The binder covered a mostly helical surface of the ribonuclease VapC. One stretch of helix supplied histidine, glutamate, tryptophan and a run of nonpolar side chains, while a second added another tryptophan flanked by charged residues.

Target sequence: MLALYLDTSALVSAFVQDDHSEWAAALLIRRADIVVSRWAETEFSSALGLRVRSGAMKADKRDQIEDTFDEWRRGRGECRMDDQDFSRCRLLLRQGVRLRTPDALHLAVVLRHDYDMATLDKDLATAARLQGIEVVSI

Starting 64-residue minibinder: VEFSEGGDKLTDEEFAELARETLEEFIEAYEEYKENGKPSPKRLERPKADLKLVFLMAQWRADQ

This is the structural model for those sequences.
């Protein structure tokens, strides 16, 4: 059984209420072998910051969510990143993968570690499946 | 815990089952303390965080 890498879309949905939040939160509870990269947690904070700047979320609520995420994150395995992840990401983009850079980096990391992937992003799920990655999604 | 086919929301029964399972994992972690004479903060981190997720879901469901 391979570890399960969560991209940012799955993480945000698990901690910020949206239409898929119950699926995402239940996934986090059910799966013992979840790994999180520093890239995914960086994007998580960026996504929350955007919600604060746009007025969709108050800053004190963002702080509560960040604290809850940090507590959850400490109990999970780390997906370590390396310079070769960026090199592979660049190669994927040069070869025409249909992803924006942040998602291509998720894919590069997953390919190097031979992880399964959980994502709510359809383009990322499609690209990952084409590379032979098992994708857990809705 | 299992989702109903094609859904991304839990039924009330599915949610109650998830909550029960999550609480049982926390109790199990705490009972290991009783047997070993000292609680491990690290052993409780995962079950505690999972319970927080259950409480978030409960709040979201109540707010609907």
């Amino acid at each position: 059984m391979l570890a399960l890498y969560l991209d940012t879309s799955a993480l945000v949905s698990a901690f910020v209420q949206d239409d898929h939040s119950e699926w995402a939160a239940a996934l986090l509870i059910r799966r013992a072998d979840i790994v999180v990269s520093r890239w995914a947690e960086t994007e998580f904070s960026s996504a929350l910051g955007l919600r604060v700047r746009s007025g969709a979320m108050k800053a004190d609520k963002r702080d509560q969510i960040e604290d809850t995420f940090d507590e959850w994150r400490r109990g999970r395995g780390e997906c370590r990143m390396d310079d070769q992840d960026f090199s592979r990401c660049r190669l994927l983009l040069r070869q025409g993968v249909r992803l924006r850079t942040p998602d291509a980096l998720h894919l590069a990391v997953v390919l190097r570690h031979d992880y399964d992937m959980a994502t709510l992003d359809k383009d990322l799920a499609t690209a990952a499946r084409l590379q032979g990655i098992e994708v857990v999604s809705i | 815990v299992e989702f109903s086919e094609g859904g991304d929301k839990l039924t009330d029964e599915e949610f109650a089952e998830l909550a029960r399972e999550t609480l049982e994992e926390f109790i199990e972690a705490y009972e290991e303390y009783k047997e070993n004479g000292k609680p491990s903060p690290k052993r409780l981190e995962r079950p505690k965080a999972d319970l927080k997720l259950v409480f978030l879901m409960a709040q979201w469901r109540a707010d609907q």

The binder's N-terminal loop lay along target His20 to Arg30, and its first helix touched Ala26 and Ile29. Its second helix ran from target Arg76 and Trp72 across to Gln17 and Glu22. All structures here, and all gains, losses and neutral effects, were computed rather than measured. Each design was made from the best one so far, called the template.

## Design 1: positions 9 and 10

Summary for Lys9 to Ser with Leu10 to Pro: a predicted setback. Binder Lys9 had rested against target Glu22, which the shorter serine only grazed. Leu10 had made a backbone hydrogen bond to Glu22, and proline, which has no amide hydrogen, touched that residue without the bond. Binder Asp8 also lost its hydrogen bond to target His20, suggesting a loosened loop.

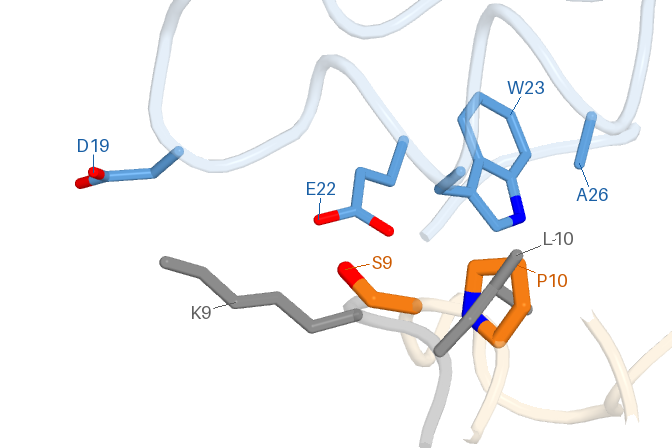
Leu10 to Pro and Lys9 to Ser near target Glu22 and Trp23, with old side chains in gray, new ones in orange and target residues in blue. The close-ups each come from a single predicted structure, whose polar contacts are dashed; the text goes by what most predictions agree on, which may be fewer bonds.

## Design 2: positions 52, 54 and 61

The variant with Lys52 to Ala, Val54 to Leu and Arg61 to Met was predicted to bind far less strongly than the template. It could not be placed reliably on the target. Binder Lys52 and Arg61 had formed salt bridges with target Glu71 and Glu22, while Val54 had only brushed Ile29. Removing both positive charges was a plausible cause.

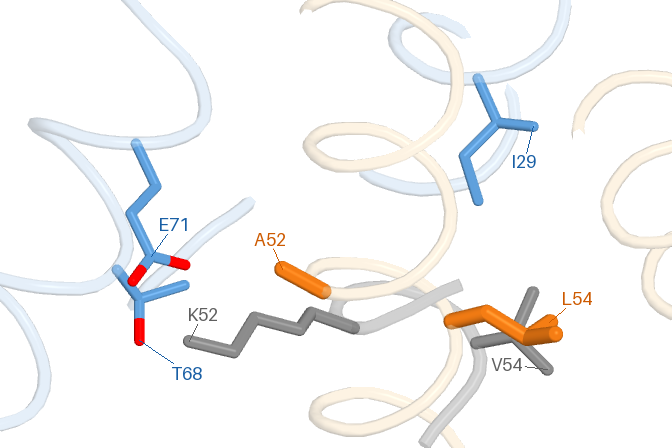
Lys52 to Ala and Val54 to Leu, with target Ile29, Thr68 and Glu71.

## Design 3: positions 3, 9, 48 and 61

Computed against the template, Phe3 to Val, Lys9 to Arg, Lys48 to Arg and Arg61 to Ile were together strongly negative for binding. No dependable binding mode emerged. Binder Phe3 had covered target Glu22, Trp23 and Ala26, a span valine would struggle to match, and isoleucine could not replace Arg61's salt bridge. The lysine edits conserved charge and seemed less likely culprits.

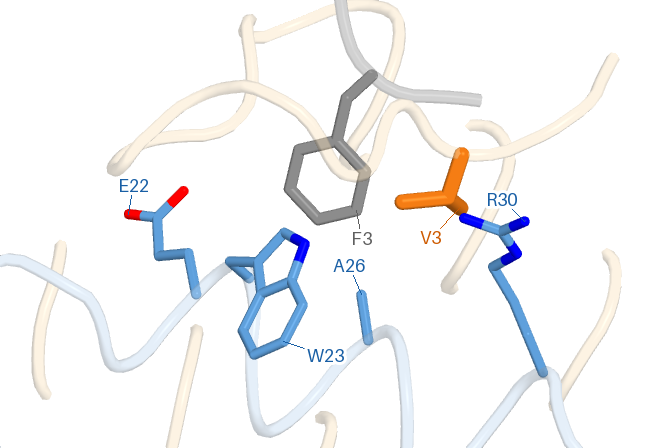
Phe3 to Val, with the variant laid onto the template's pose beside target Glu22, Trp23, Ala26 and Arg30.

## Design 4: positions 8, 18 and 53

When Asp8 to Ser, Leu18 to Phe and Leu53 to Met went into the binder, predicted affinity fell sharply. The model was unsure where this variant sat. Binder Asp8 had hydrogen-bonded to target His20, Leu18 had met Ala26 and Ile29, and Leu53 had nestled against Phe15, Leu28 and Ile29. Reshaping both leucines may have spoiled the nonpolar fit.

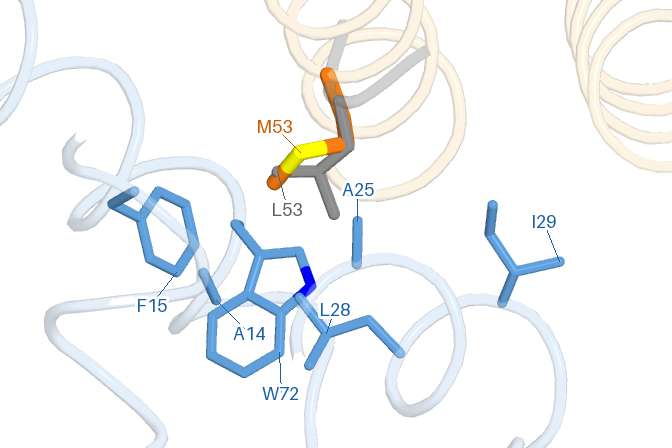
Leu53 to Met among target Phe15, Leu28, Ile29 and Trp72.

## Design 5: positions 49 and 59

Summary for Ala49 to Met with Gln59 to Glu: a neutral change in predicted binding. In the second helix, methionine kept alanine's contact with target Trp72 and also reached Glu71, but binder Leu53 lost touch with target Phe15, perhaps offsetting the gain. Position 59 had no consistent contact in either form. The starting design remained the template.

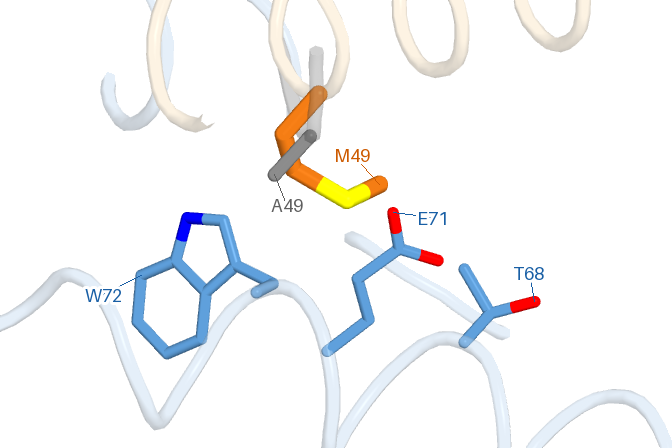
Ala49 to Met beside target Thr68, Glu71 and Trp72.

## Design 6: positions 21 and 50

The variant with Glu21 to Asp and Asp50 to Asn appeared, in the model, to bind more strongly than the template. Binder residue 50 stayed against target Ile29 and traded its salt bridge with Arg76 for a hydrogen bond. A neutral amide may have been easier to bury beside a nonpolar side chain. Binder residue 21 made no lasting contact before or after, so its share was unclear. Both edits were carried forward.

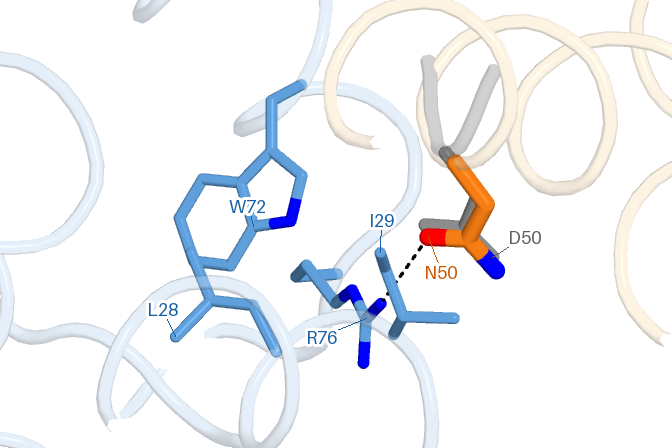
Asp50 to Asn near target Leu28, Ile29, Trp72 and Arg76.

## Design 7: positions 1, 5, 6 and 31

Val1 to Leu, Glu5 to Phe, Gly6 to Lys and Glu31 to Arg, computed together, were positive for binding. None of the old side chains had held a steady contact in the template, and of the new ones only Phe5 did, lying on target Ala26. Binder Phe3 also gained target Leu27 and Arg30. Broader nonpolar coverage by the loop was a reasonable explanation, though no edit was tested alone. This became the template.

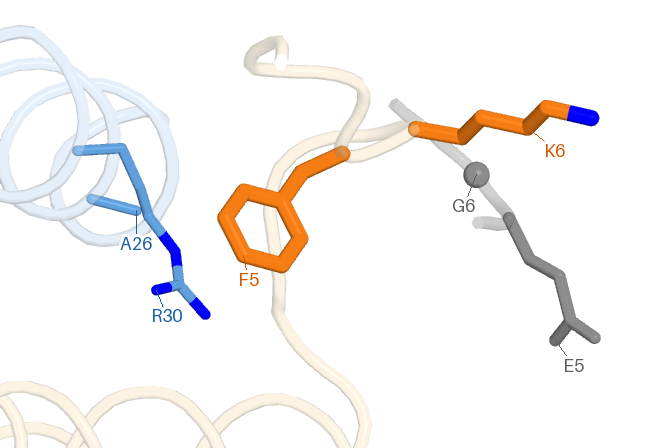
Glu5 to Phe and Gly6 to Lys near target Ala26 and Arg30, with the old binder laid onto the new pose.

## Design 8: positions 10 and 45

With Leu10 to Lys and Glu45 to Val in the binder, predicted affinity fell. Lysine kept the backbone hydrogen bond to target Glu22 but lost leucine's packing against Glu22 and Ala26. Binder Phe3 came away from target Trp23, and Phe5 from Ala26, hinting that Leu10 had helped seat the loop. Val45 leaned on target Arg74, which glutamate had only skimmed, evidently without compensating.

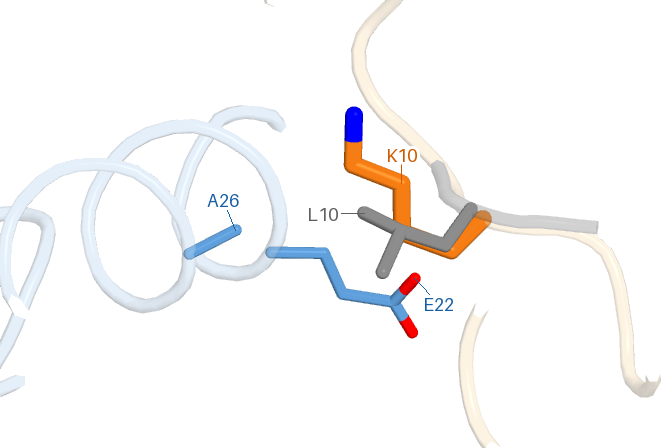
Leu10 to Lys beside target Glu22 and Ala26.

## Design 9: positions 8, 10, 46 and 53

Summary for Asp8 to Glu, Leu10 to Gly, Arg46 to Leu and Leu53 to Phe: a large predicted setback. Binder Glu8 still hydrogen-bonded to target His20, but Gly10 kept only its backbone bond to Glu22, and Leu46 lost arginine's hydrogen bond to the backbone of Ala32. Binder Asn50 lost its bond to target Arg76. Phe53 added target Ala14, Ala25 and Trp72 to leucine's contacts, so the ring either crowded the site or failed to offset the other losses.

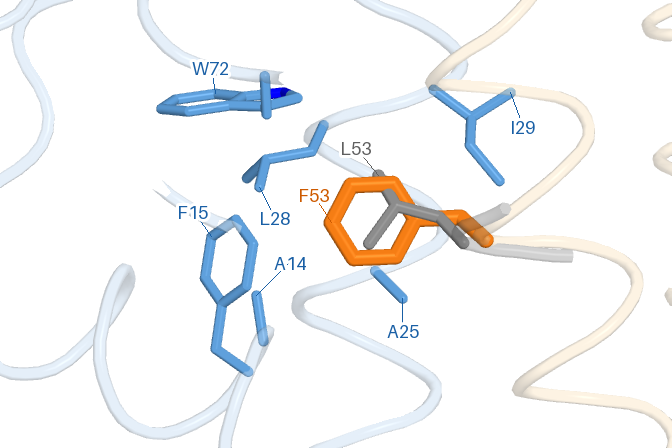
Leu53 to Phe among target Ala14, Phe15, Ala25, Leu28, Ile29 and Trp72.

## Design 10: positions 21 and 60

The variant with Asp21 to Thr and Trp60 to Ala was expected to bind less strongly than the template. In this template, binder Asp21 had formed a salt bridge with target Arg30, and neutral threonine lost the contact. Binder Trp60 had spanned target Gln17 and Ser21, whereas alanine reached only Gln17. Either loss could have accounted for the decline.

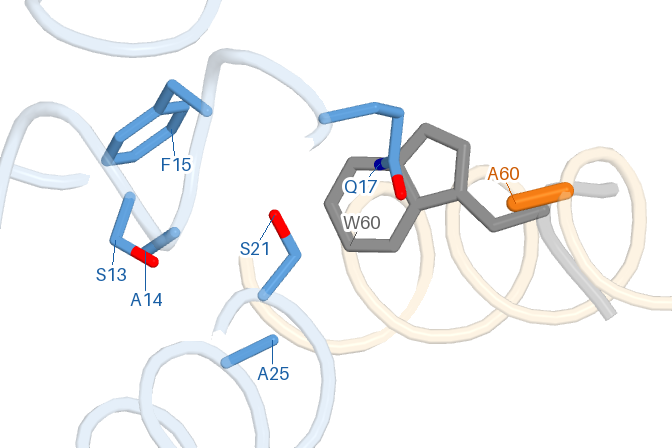
Trp60 to Ala near target Phe15, Gln17 and Ser21.

## Design 11: positions 8, 49 and 56

For Asp8 to Pro, Ala49 to Met and Leu56 to Ile, the computed outcome was positive for binding. Proline gave up aspartate's hydrogen bond to target His20 but stayed against that residue and made a backbone-to-backbone bond with Trp23. Binder Phe5 gained a backbone bond to Trp23 too, so proline's rigidity may have favored a well-fitting loop shape.

Met49 again reached target Glu71 and Trp72, although it had brought no net gain in design 5, and Ile56 just grazed Thr68. Binder Arg46 added a bond to the backbone of target Gly75, while Asn50 lost its bond to Arg76. All three edits entered the template.

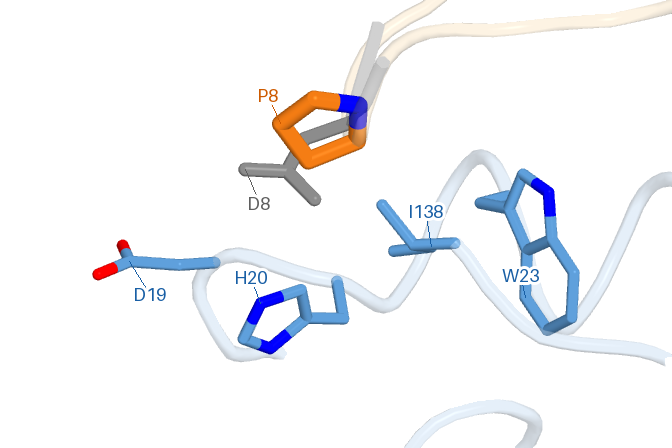
Asp8 to Pro near target Asp19, His20, Trp23 and Ile138.

## Design 12: positions 46 and 49

When Arg46 to Asp and Met49 to Trp were introduced, modelled affinity dropped steeply. Aspartate replaced a like-charge pairing with target Arg76 by a salt bridge, but forfeited arginine's hydrogen bonds to the backbone of Ala32 and Gly75. Those bonds may have been worth more than the charge match. The bulky Trp49 added target Thr68, yet binder Lys52 lost its salt bridge with Glu71.

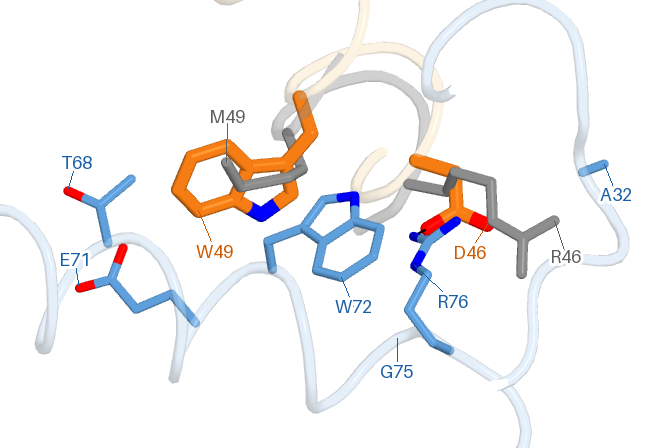
Met49 to Trp and Arg46 to Asp, with target Ala32, Thr68, Glu71, Trp72, Gly75 and Arg76.

## Design 13: positions 8, 46, 60 and 61

Summary for Pro8 to Asn, Arg46 to Leu, Trp60 to Ser and Arg61 to His: a severe predicted setback. The complex was too uncertain for new contacts to be read. The edits removed the loop's proline, the side chain bonding to target Ala32 and Gly75, the ring over Gln17 and Ser21, and the arginine paired with Glu22. Disturbing so many sites at once was probably too much.

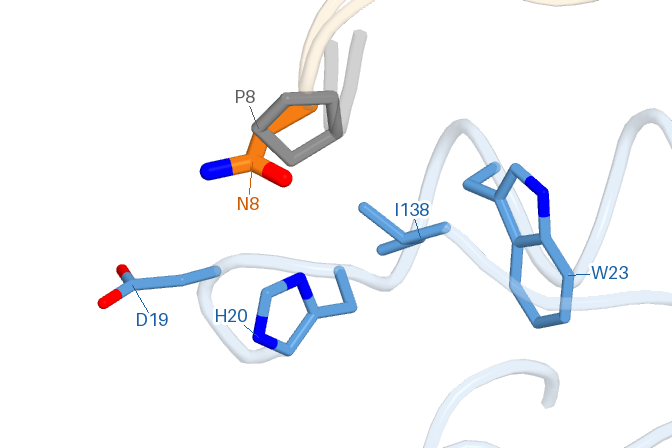
Pro8 to Asn beside target His20 and Trp23.

## Design 14: positions 3, 18 and 60

The variant with Phe3 to Tyr, Leu18 to Met and Trp60 to Asp was predicted to bind much less strongly than the template. Binder Phe3 had lain across target Trp23, Ala26, Leu27 and Arg30, but tyrosine held no stable contact, possibly because its hydroxyl suited this largely nonpolar patch poorly. Binder Phe5 lost its backbone bond to Trp23 as well. Met18 preserved leucine's contacts, while Asp60 kept target Gln17 and lost Ser21.

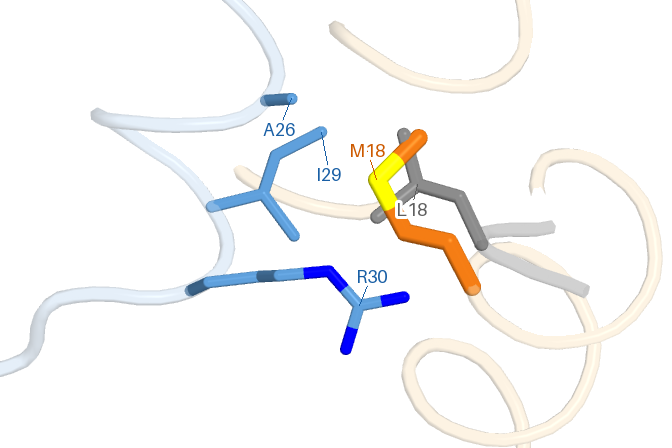
Leu18 to Met beside target Ala26, Ile29 and Arg30.

## Design 15: positions 1, 8, 10 and 46

Computed against the template, Leu1 to Phe, Pro8 to Ser, Leu10 to Pro and Arg46 to Met were negative for binding. Phe1 touched target Arg30 as leucine had. However, the loop lost its backbone bonds from binder positions 5 and 8 to target Trp23, and from position 10 to Glu22. Met46 still lay against target Ala32 and Arg76, but its side chain could not donate arginine's hydrogen bonds. These polar losses likely explained the result.

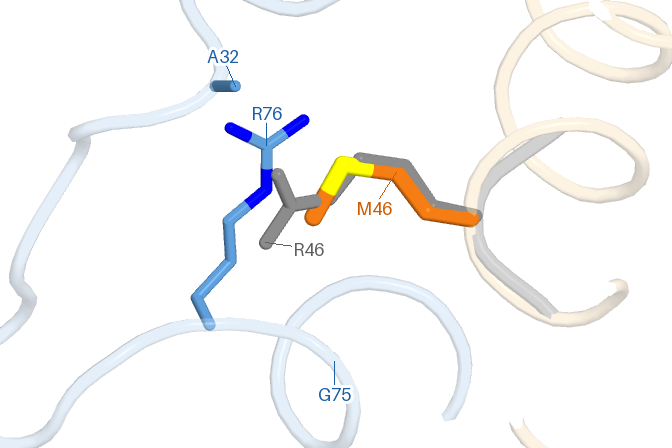
Arg46 to Met near target Ala32, Gly75 and Arg76.

## Design 16: positions 5, 18, 46 and 49

With Phe5 to Tyr, Leu18 to Ile, Arg46 to Gln and Met49 to Arg in place, predicted affinity fell a long way. Tyr5 made a hydrogen bond to target Arg30, and Ile18 kept leucine's contacts, so the trouble more likely lay in the second helix. Gln46 lost the backbone bonds and made only glancing contact with target Gly75 and Arg76. Arg49 bonded to the backbone of target Glu71 but brought its positive charge close to Arg74.

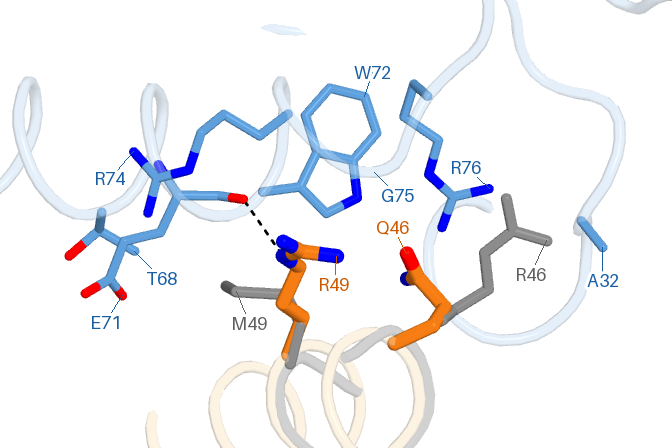
Met49 to Arg and Arg46 to Gln, with target Ala32, Glu71, Trp72, Arg74, Gly75 and Arg76.

## The final binder and what the target favored

Design 11 was the best overall, with a confidently modelled interface and far better predicted binding than the start. It combined Val1 to Leu, Glu5 to Phe, Gly6 to Lys, Asp8 to Pro, Glu21 to Asp, Glu31 to Arg, Ala49 to Met, Asp50 to Asn and Leu56 to Ile.

Final sequence: LEFSFKGPKLTDEEFAELARDTLEEFIEAYREYKENGKPSPKRLERPKMNLKLVFIMAQWRADQ

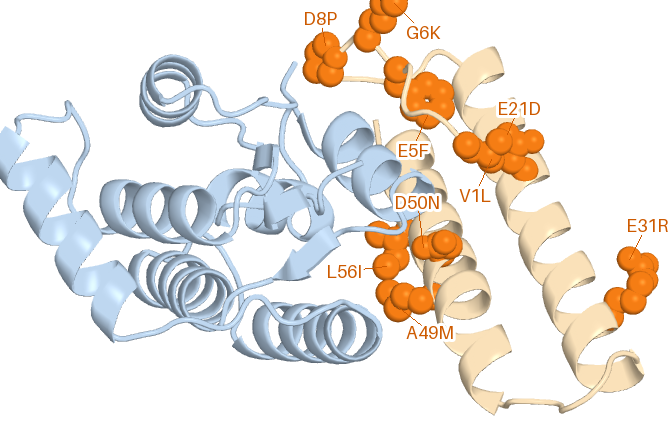
The whole final complex, with the target in pale blue, the binder in pale orange and side chains that differ from the start as orange spheres.

Because edits always came in groups, the preference at any single position remained an inference. The predictions favored nonpolar cover over target Trp23 to Arg30, supplied by binder Phe3, Phe5, Leu10, Leu18, Leu53 and Met57. They also favored a loop able to make backbone bonds to target Glu22 and Trp23, with proline fitting at position 8.

Around that core, the favored binder had Lys52 and Arg61 paired with target Glu71 and Glu22, Asp21 paired with Arg30, and Trp60 over Gln17 and Ser21. Neutral Asn50 sat beside target Ile29, and Trp72 accepted alanine or methionine at binder position 49. Arg46 reached the backbone of target Ala32 and Gly75, and every design replacing it fared worse, despite its like-charged neighbor Arg76.

The predictions argued against proline, glycine or lysine at binder position 10, replacing Phe3, shrinking Trp60, removing the salt-bridging charges, and placing tryptophan or arginine at 49 or phenylalanine at 53. Extra contacts did not improve predicted binding when established hydrogen bonds were lost with nothing comparable in their place.